# Side-chain changes in a minibinder for an anti-sigma factor antagonist

The target was an anti-sigma factor antagonist from Nitrospirota.

Target sequence: MQITERRIGQSIILDLTGELSYANRTTFKAAVERSKRAGCRHLILNMQGVRFLDSSALGTLALLAQSFPAAQGMVSLLNPQSYVKEIITLANLHQILPVYNSEQDALAGSRLPAAG

Starting minibinder sequence: SNITVTVKERKGNKLTLQLNADVPIKKSVIEMAQPIMLSIFSGNTGITEVILLISEKYFKEDAADDADDADADDDLTVKILGLFAFVVIHYFHK

In silico complex, binder last:
């Protein structure tokens, strides 16, 4: 798995390439932790290059959706391939991880609503 | 470790799951997984309540709440959540 990190305003985009799996979970986890330490308010996972998810990857995404970050930021998915998007939808993970079909929409969704 | 999750019963909006494990599962792991479990199962399924039954009948090792390996607890949580996602996919979308 290869990961490119891009910072755009208060968002960080992780460009993921290859397989999201148990075998490479430490590489993914490290990139997430770097994003948290950088104060990221919206973490966008660019899934366009992801060709495979195993069951642990689904669990990892579910845990990330709940645990990211204490500052009430959010995690979203960008451009999953159709097979990957189907698996995410069948597992109902789109309920807790918004899915966007363009980087512009993902970045627009990164703005937190004004309090109250 | 060998962990399975199956649907034991569905009554209307209530779903009962059976978790079987051959290792002790810390309470903190279950507490982390349970809120996510309800989110996973409550999509377009009609489920509003999920009961998780836990069986540890395949092992007699002591639970280690004071273990220093937080990464092992995260890995177990991830595995359990992956099994929940698998059950949703196969039970509601066969």

All structures and effects on binding described here were predicted by computation, and none was tested by experiment.

## 1. D74→G

D74, in the binder's second helix, formed a salt bridge with target K29. With D74→G, predicted binding was essentially unchanged, and the starting design remained the parent, the best design so far and the basis for the next trial. Glycine lost the bridge and only grazed target L63, suggesting that this charge pair contributed little.

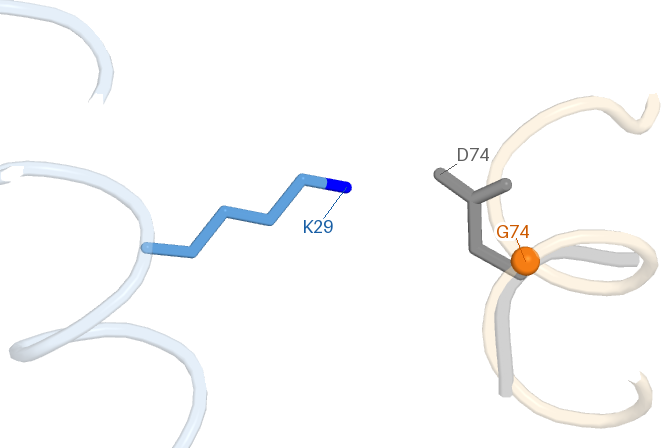
D74→G beside target K29, with the old side chain in gray, the new residue in orange and the target in blue. Only one of the repeated predictions is pictured each time, with dashes for its possible hydrogen bonds; the text counts only contacts that most of the models share.

## 2. D75→F

The binder's next residue, D75, paired with target R25 in another salt bridge. The change D75→F ranked worse and was set aside. Phenylalanine found no lasting contact with the target, so the likely cost was a useful charge pair given up for an idle ring. Adjacent salt bridges apparently differed in value.

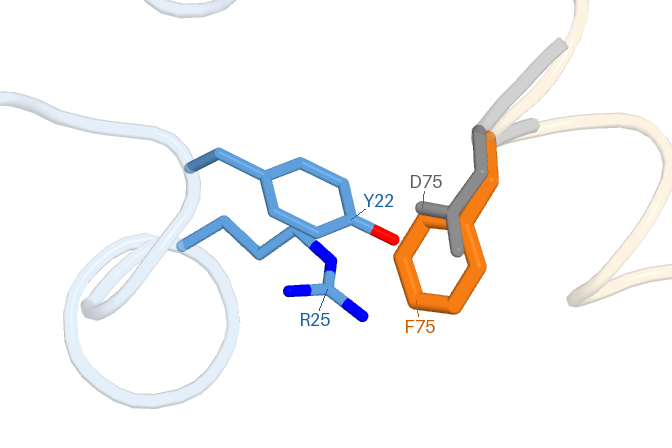
D75→F with target Y22 and R25.

## 3. V78→L

V78→L added one carbon to a second-helix residue that lay against target S56, G59 and T60. Predicted affinity fell sharply, and the parent was retained. The variant could not be placed reliably on the target. Because G59 has no side chain, a partner helix can approach it closely, and the space that suited valine was probably too shallow for leucine.

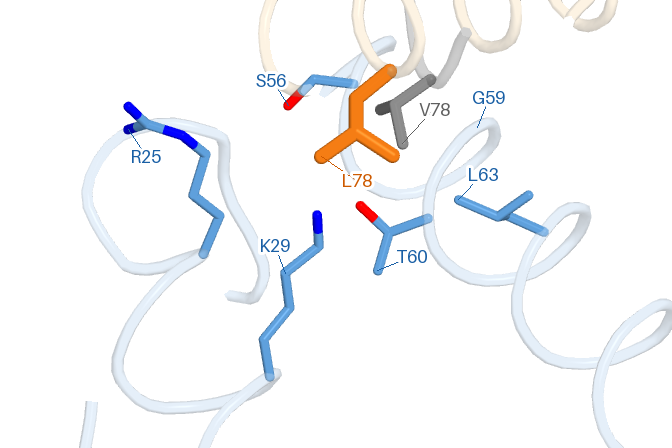
V78→L with target residues including S56, G59, T60 and L63.

## 4. I89→Q

Farther along the same helix, I89 rested on target L90 and A91. The I89→Q variant underperformed in silico and was dropped. Glutamine kept both contacts and added a hydrogen bond to the backbone of target I87. That bond presumably did not repay the cost of taking an amide out of water and losing a compact hydrophobic group.

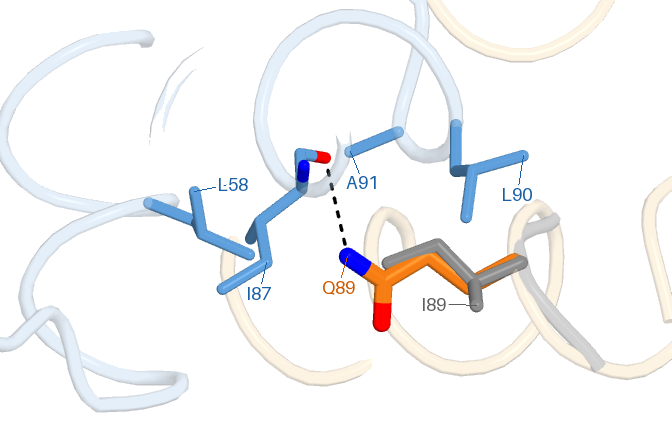
I89→Q with target L58, I87, L90 and A91.

## 5. D71→L, L81→Y and A85→L

This trial combined D71→L, L81→Y and A85→L in the second helix. In the parent, D71 formed a salt bridge with target K29, L81 touched target G59, A62 and L63, and A85 touched target L58. The combination ranked far worse, and none of it was kept. No dependable model of the complex emerged. Enlarging two inward-facing residues a turn apart may have crowded the interface, but the effects of the three changes could not be separated.

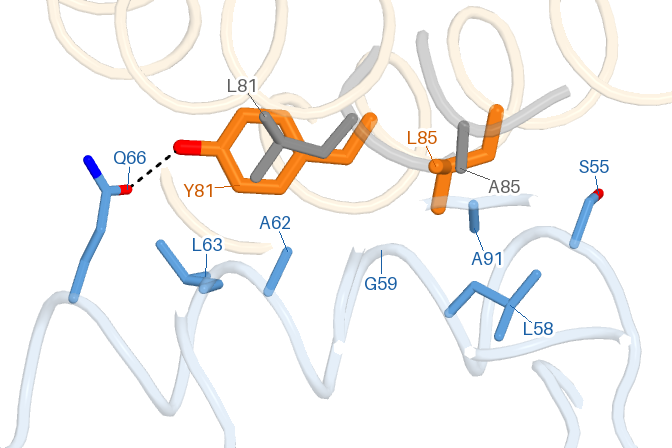
L81→Y and A85→L with target residues including L58, G59, A62 and L63.

## 6. F86→L

F86, also in the second helix, had no consistent contact with the target. With F86→L, predicted affinity rose, and the variant became the parent. Leucine settled against target S55, although binder L81 lost its contact with target A62. The smaller aliphatic side chain probably fitted beside S55 more easily than a rigid ring.

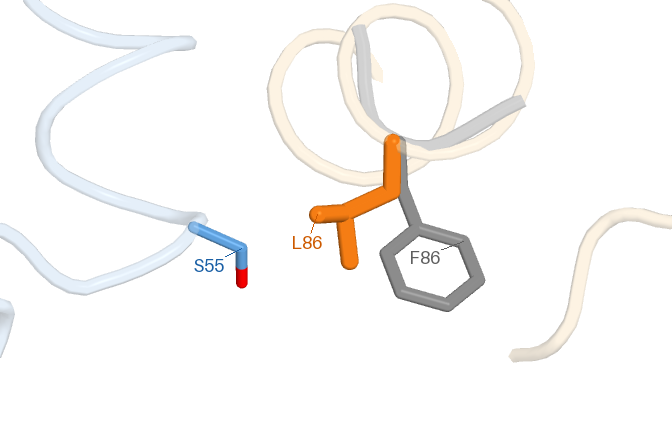
F86→L beside target S55.

## 7. A85→Y

A85→Y put a large aromatic group where the binder's alanine had touched only target L58. The variant was inferior by the score and was not kept. Tyrosine reached target L58, G59, A62 and A91, while a backbone hydrogen bond between binder G43 and target N92 disappeared. The ring may have gained its extra contacts by wedging into a space too small for it.

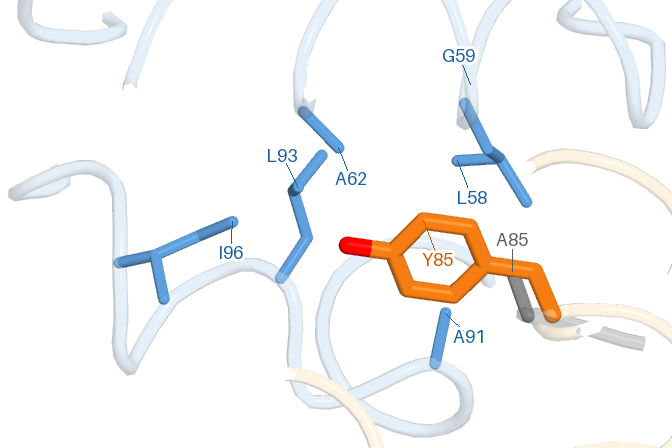
A85→Y with target residues including L58, G59, A62 and A91.

## 8. A85→M

The same alanine, facing target L58, was lengthened by A85→M. Predicted binding stayed about level, so the parent kept alanine. Methionine touched target L58, A62, A91 and L93. Elsewhere, binder I40 gained contacts with target N92 and I96, and binder V78 with target L63, while binder L81 parted from target G59.

The bond from binder G43 to target N92 was lost here too, so its loss alone was unlikely to explain the tyrosine result. A flexible chain seemed to be accommodated where a ring was not, though with no net gain.

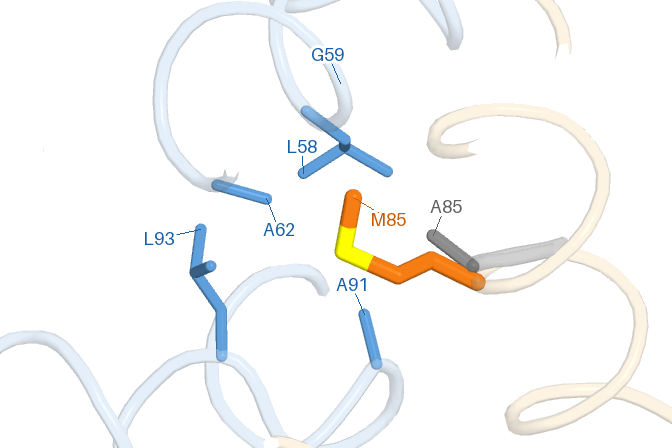
A85→M with target L58, G59, A62, A91 and L93.

## 9. L81→E

L81→E introduced a charge into the second helix where leucine lay against target G59 and L63. Predicted binding was greatly reduced, and leucine stayed. The modeling gave no trustworthy bound arrangement. A carboxylate on this nonpolar patch would have had to shed water without a compensating partner, a plausible reason for the drop.

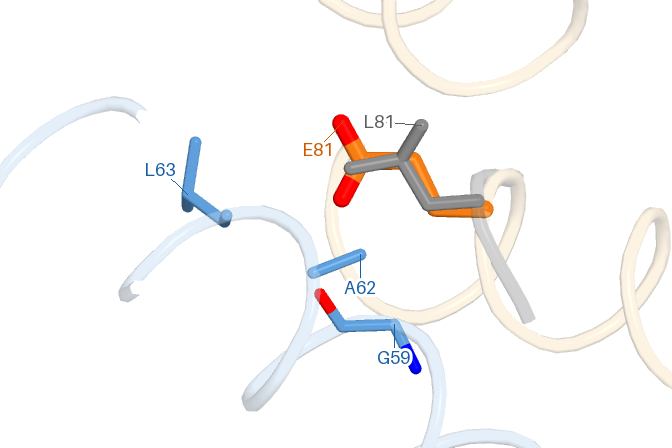
L81→E with target G59, A62 and L63.

## 10. L86→M

Binder L86, in contact with target S55, underwent the change L86→M. The variant ranked alongside the parent and did not replace it. Methionine preserved the contact, while the salt bridge between binder D74 and target K29 lapsed, again with little apparent cost. Position 86 seemed to accept either nonaromatic hydrophobic side chain.

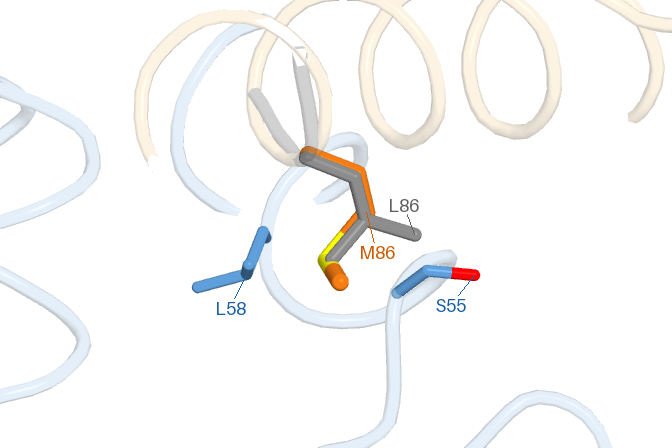
L86→M with target S55 and L58.

## 11. I89→F

I89→F placed a ring where the binder's isoleucine met target L90 and A91. Predicted affinity fell, and the change was discarded. Phenylalanine touched L90 but no longer A91. Hydrophobicity alone was apparently insufficient, and the compact, branched shape of isoleucine probably matched the pair better.

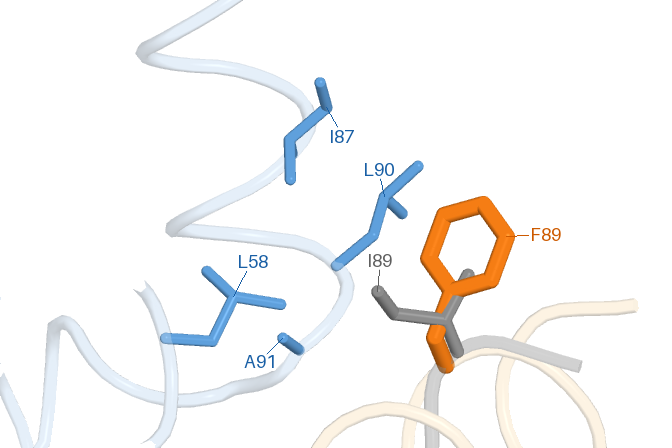
I89→F with target L58, I87, L90 and A91.

## 12. H93→W

H93, in the binder's C-terminal loop, leaned on target L90. The H93→W variant underperformed the parent in silico and went no further. Tryptophan kept that contact and hydrogen-bonded to the L90 backbone, but binder G43 lost its bond to target N92. The bulky indole may have disturbed this end of the interface, although the contacts offered no firm explanation.

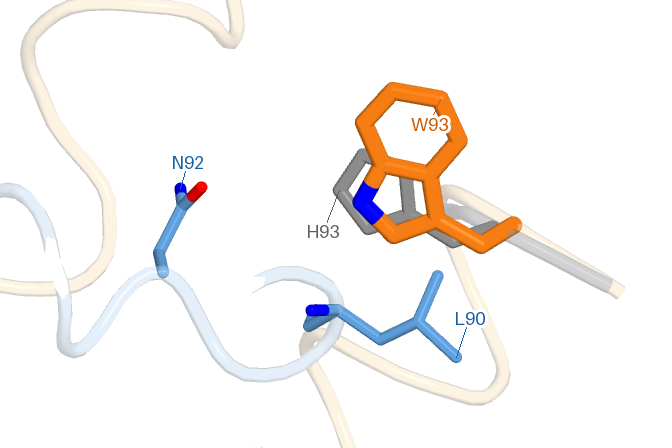
H93→W with target L90 and N92.

## 13. G43→Q

G43→Q added a side chain to the binder loop residue that made a backbone hydrogen bond with target N92. Predicted binding was about the same, and the parent kept glycine. The bond persisted with glutamine, consistent with an interaction that depended little on the side chain.

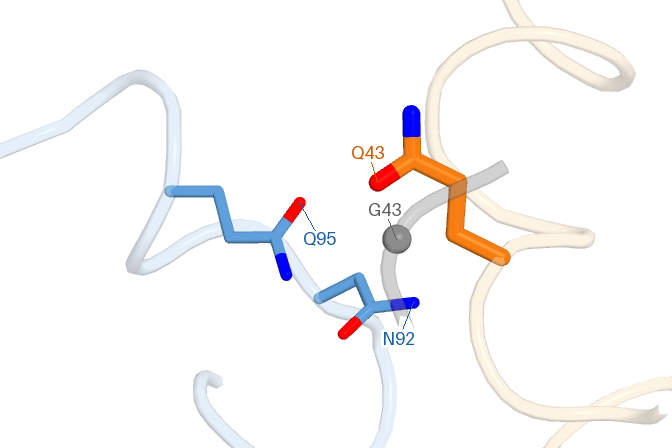
G43→Q with target N92 and Q95.

## 14. G43→Q, D75→V and K79→I

Here G43→Q was joined by D75→V and K79→I in the second helix. In the parent, G43 bonded to target N92, D75 lay against target R25 and formed a salt bridge with it, and K79 touched target Y22. The variant was far inferior by the score and was rejected. Its position on the target was too uncertain for contacts to be assigned. Since G43→Q alone had been neutral, suspicion fell on the helix changes, which removed the partner of R25 and introduced two β-branched residues, a type less favorable in helices. Neither could be blamed individually.

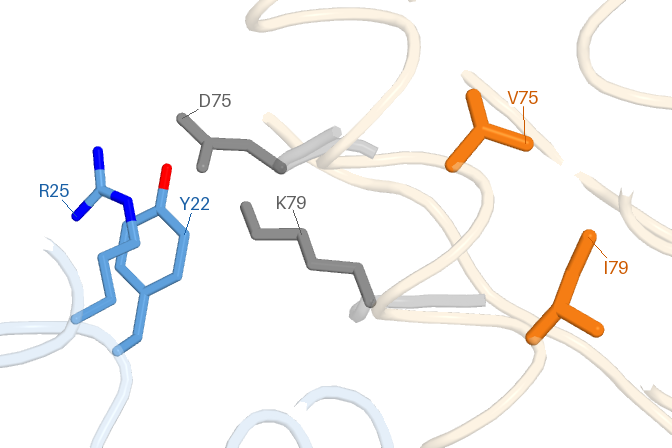
D75→V and K79→I with target Y22 and R25, the variant superimposed on the parent's pose.

## 15. P35→K, T77→L and K94→N

The binder received P35→K in its first helix, T77→L in its second and K94→N at its C-terminus. Of the old residues, only T77 steadily touched the target, at L63. Predicted binding improved, and all three changes passed into the new parent.

L77 also touched target L63, while K35 and N94 made no regular contact. Binder I40 gained a contact with target N92, binder M32 left target L63, and binder G43 lost its bond to N92. Leucine may have covered L63 better than threonine, and replacing proline may have steadied the first helix, but the trial isolated neither effect.

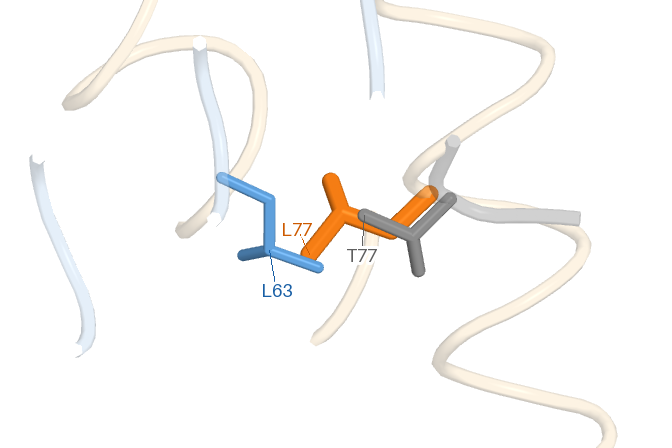
T77→L beside target L63.

## 16. V29→A, L76→D and L77→I

V29→A in the binder's first helix was combined with L76→D and L77→I in its second. V29 and L76 had no persistent target contacts, whereas L77 rested on target L63. The set ranked worse, leaving the parent in place.

Isoleucine still touched L63, and A29 and D76 remained without steady partners. Binder D74 picked up a contact with target L63, and binder K79 lost target Y22. The cost could have come from the altered shape at position 77 or from poorer packing within the binder; the contacts did not settle which.

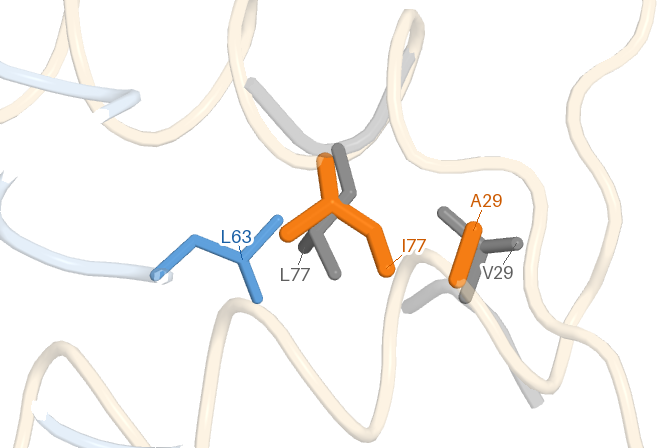
L77→I and V29→A, shown with target L63.

## 17. G82→D

G82, in the second helix, made only glancing contact with target S55 and G59. With G82→D, predicted affinity fell steeply, and glycine was retained. No convincing binding geometry was found. The glycine probably marked a point of close approach with no room for a charged side chain, so its sparse contacts understated its importance.

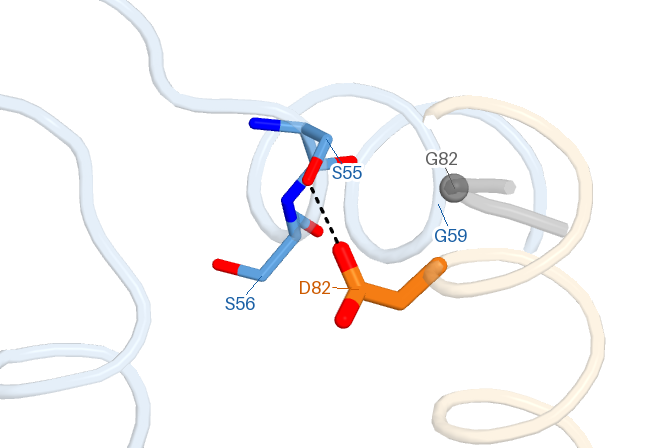
G82→D with target S55, S56 and G59.

## 18. I89→Y

I89→Y again replaced the binder isoleucine that spanned target L90 and A91. The variant underperformed in silico by a wide margin and was not adopted. Like phenylalanine, tyrosine kept L90 and lost A91, and a new contact between binder N44 and target Q95 did not compensate. Its hydroxyl may have added bulk or a cost of burial to an already ill-fitting ring, though the contacts did not explain the larger drop.

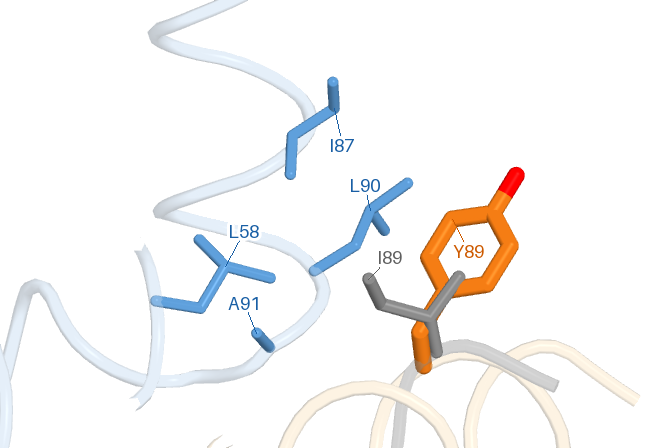
I89→Y with target L58, I87, L90 and A91.

## 19. L83→E

L83→E placed a charge at a second-helix position that had no stable contact with the target. The variant outperformed the parent in silico and succeeded it. Glutamate only brushed target S55, and binder K35 now touched target Q66. These modest contacts left the reason uncertain, but a polar residue may have suited the rim of the interface better than leucine. The same substitution at position 81, directly against the target, had ranked far worse.

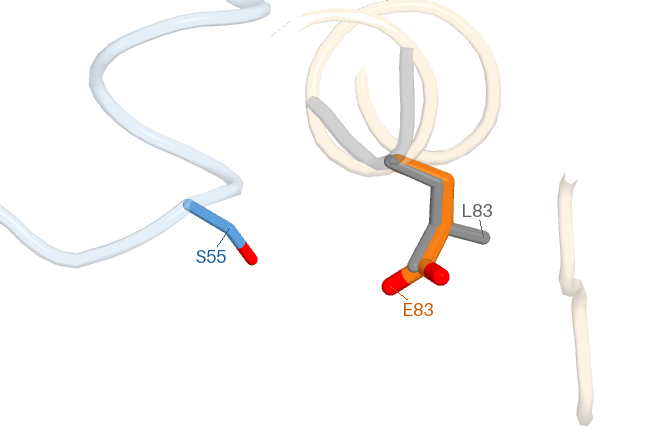
L83→E beside target S55.

## The final design

The best design overall came from trial 19 and carried P35→K, T77→L, L83→E, F86→L and K94→N. It ranked far better than the starting design, and its interface was predicted with confidence.

Final sequence: SNITVTVKERKGNKLTLQLNADVPIKKSVIEMAQKIMLSIFSGNTGITEVILLISEKYFKEDAADDADDADADDDLLVKILGEFALVVIHYFHN

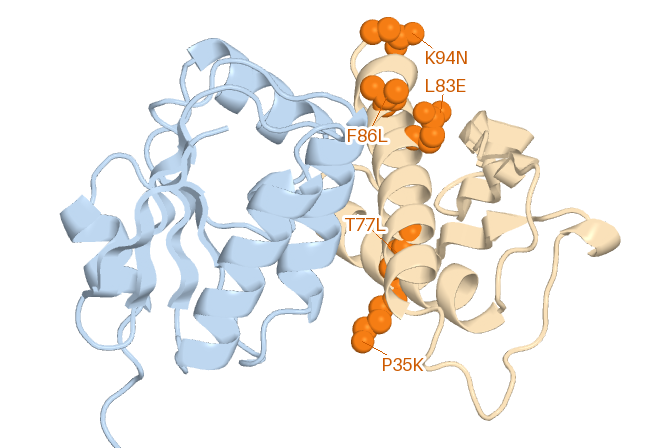
The whole final complex, with the target in pale blue, the binder in pale orange and the side chains that differ from the start as orange spheres.

## What the target wanted from a binder

The predictions favored a closely fitted, largely nonpolar helix face against the target helix bearing S55 to L63. Binder V78, L81, G82 and A85 formed its center, with a compact side chain at 78, an aliphatic one at 81 and glycine at 82. Alanine sufficed at 85, where flexible methionine was tolerated. Beside them, leucine or methionine at binder position 86 met target S55, and leucine at 77, favored only as part of a combination, met target L63. At binder position 89, isoleucine suited target L90 and A91 better than any replacement tried.

Around this center, the predictions favored keeping binder D75 opposite target R25, histidine over tryptophan at binder position 93, and glutamate over leucine at 83. The bridge from binder D74 to target K29 appeared dispensable. In the final model, binder I36 and I40 extended the nonpolar surface over target A62, L63, L93 and I96, and I40 and binder N44 hydrogen-bonded to target N92, though none of the three was varied.

The changes to avoid, by these predictions, were a longer side chain at binder position 78, negative charge at 81 or 82, aromatic rings at 85 or 89, and an amide at 89. Added contacts or hydrogen bonds did not by themselves raise predicted affinity; the favored side chains appeared to be those whose size, shape and polarity matched their place.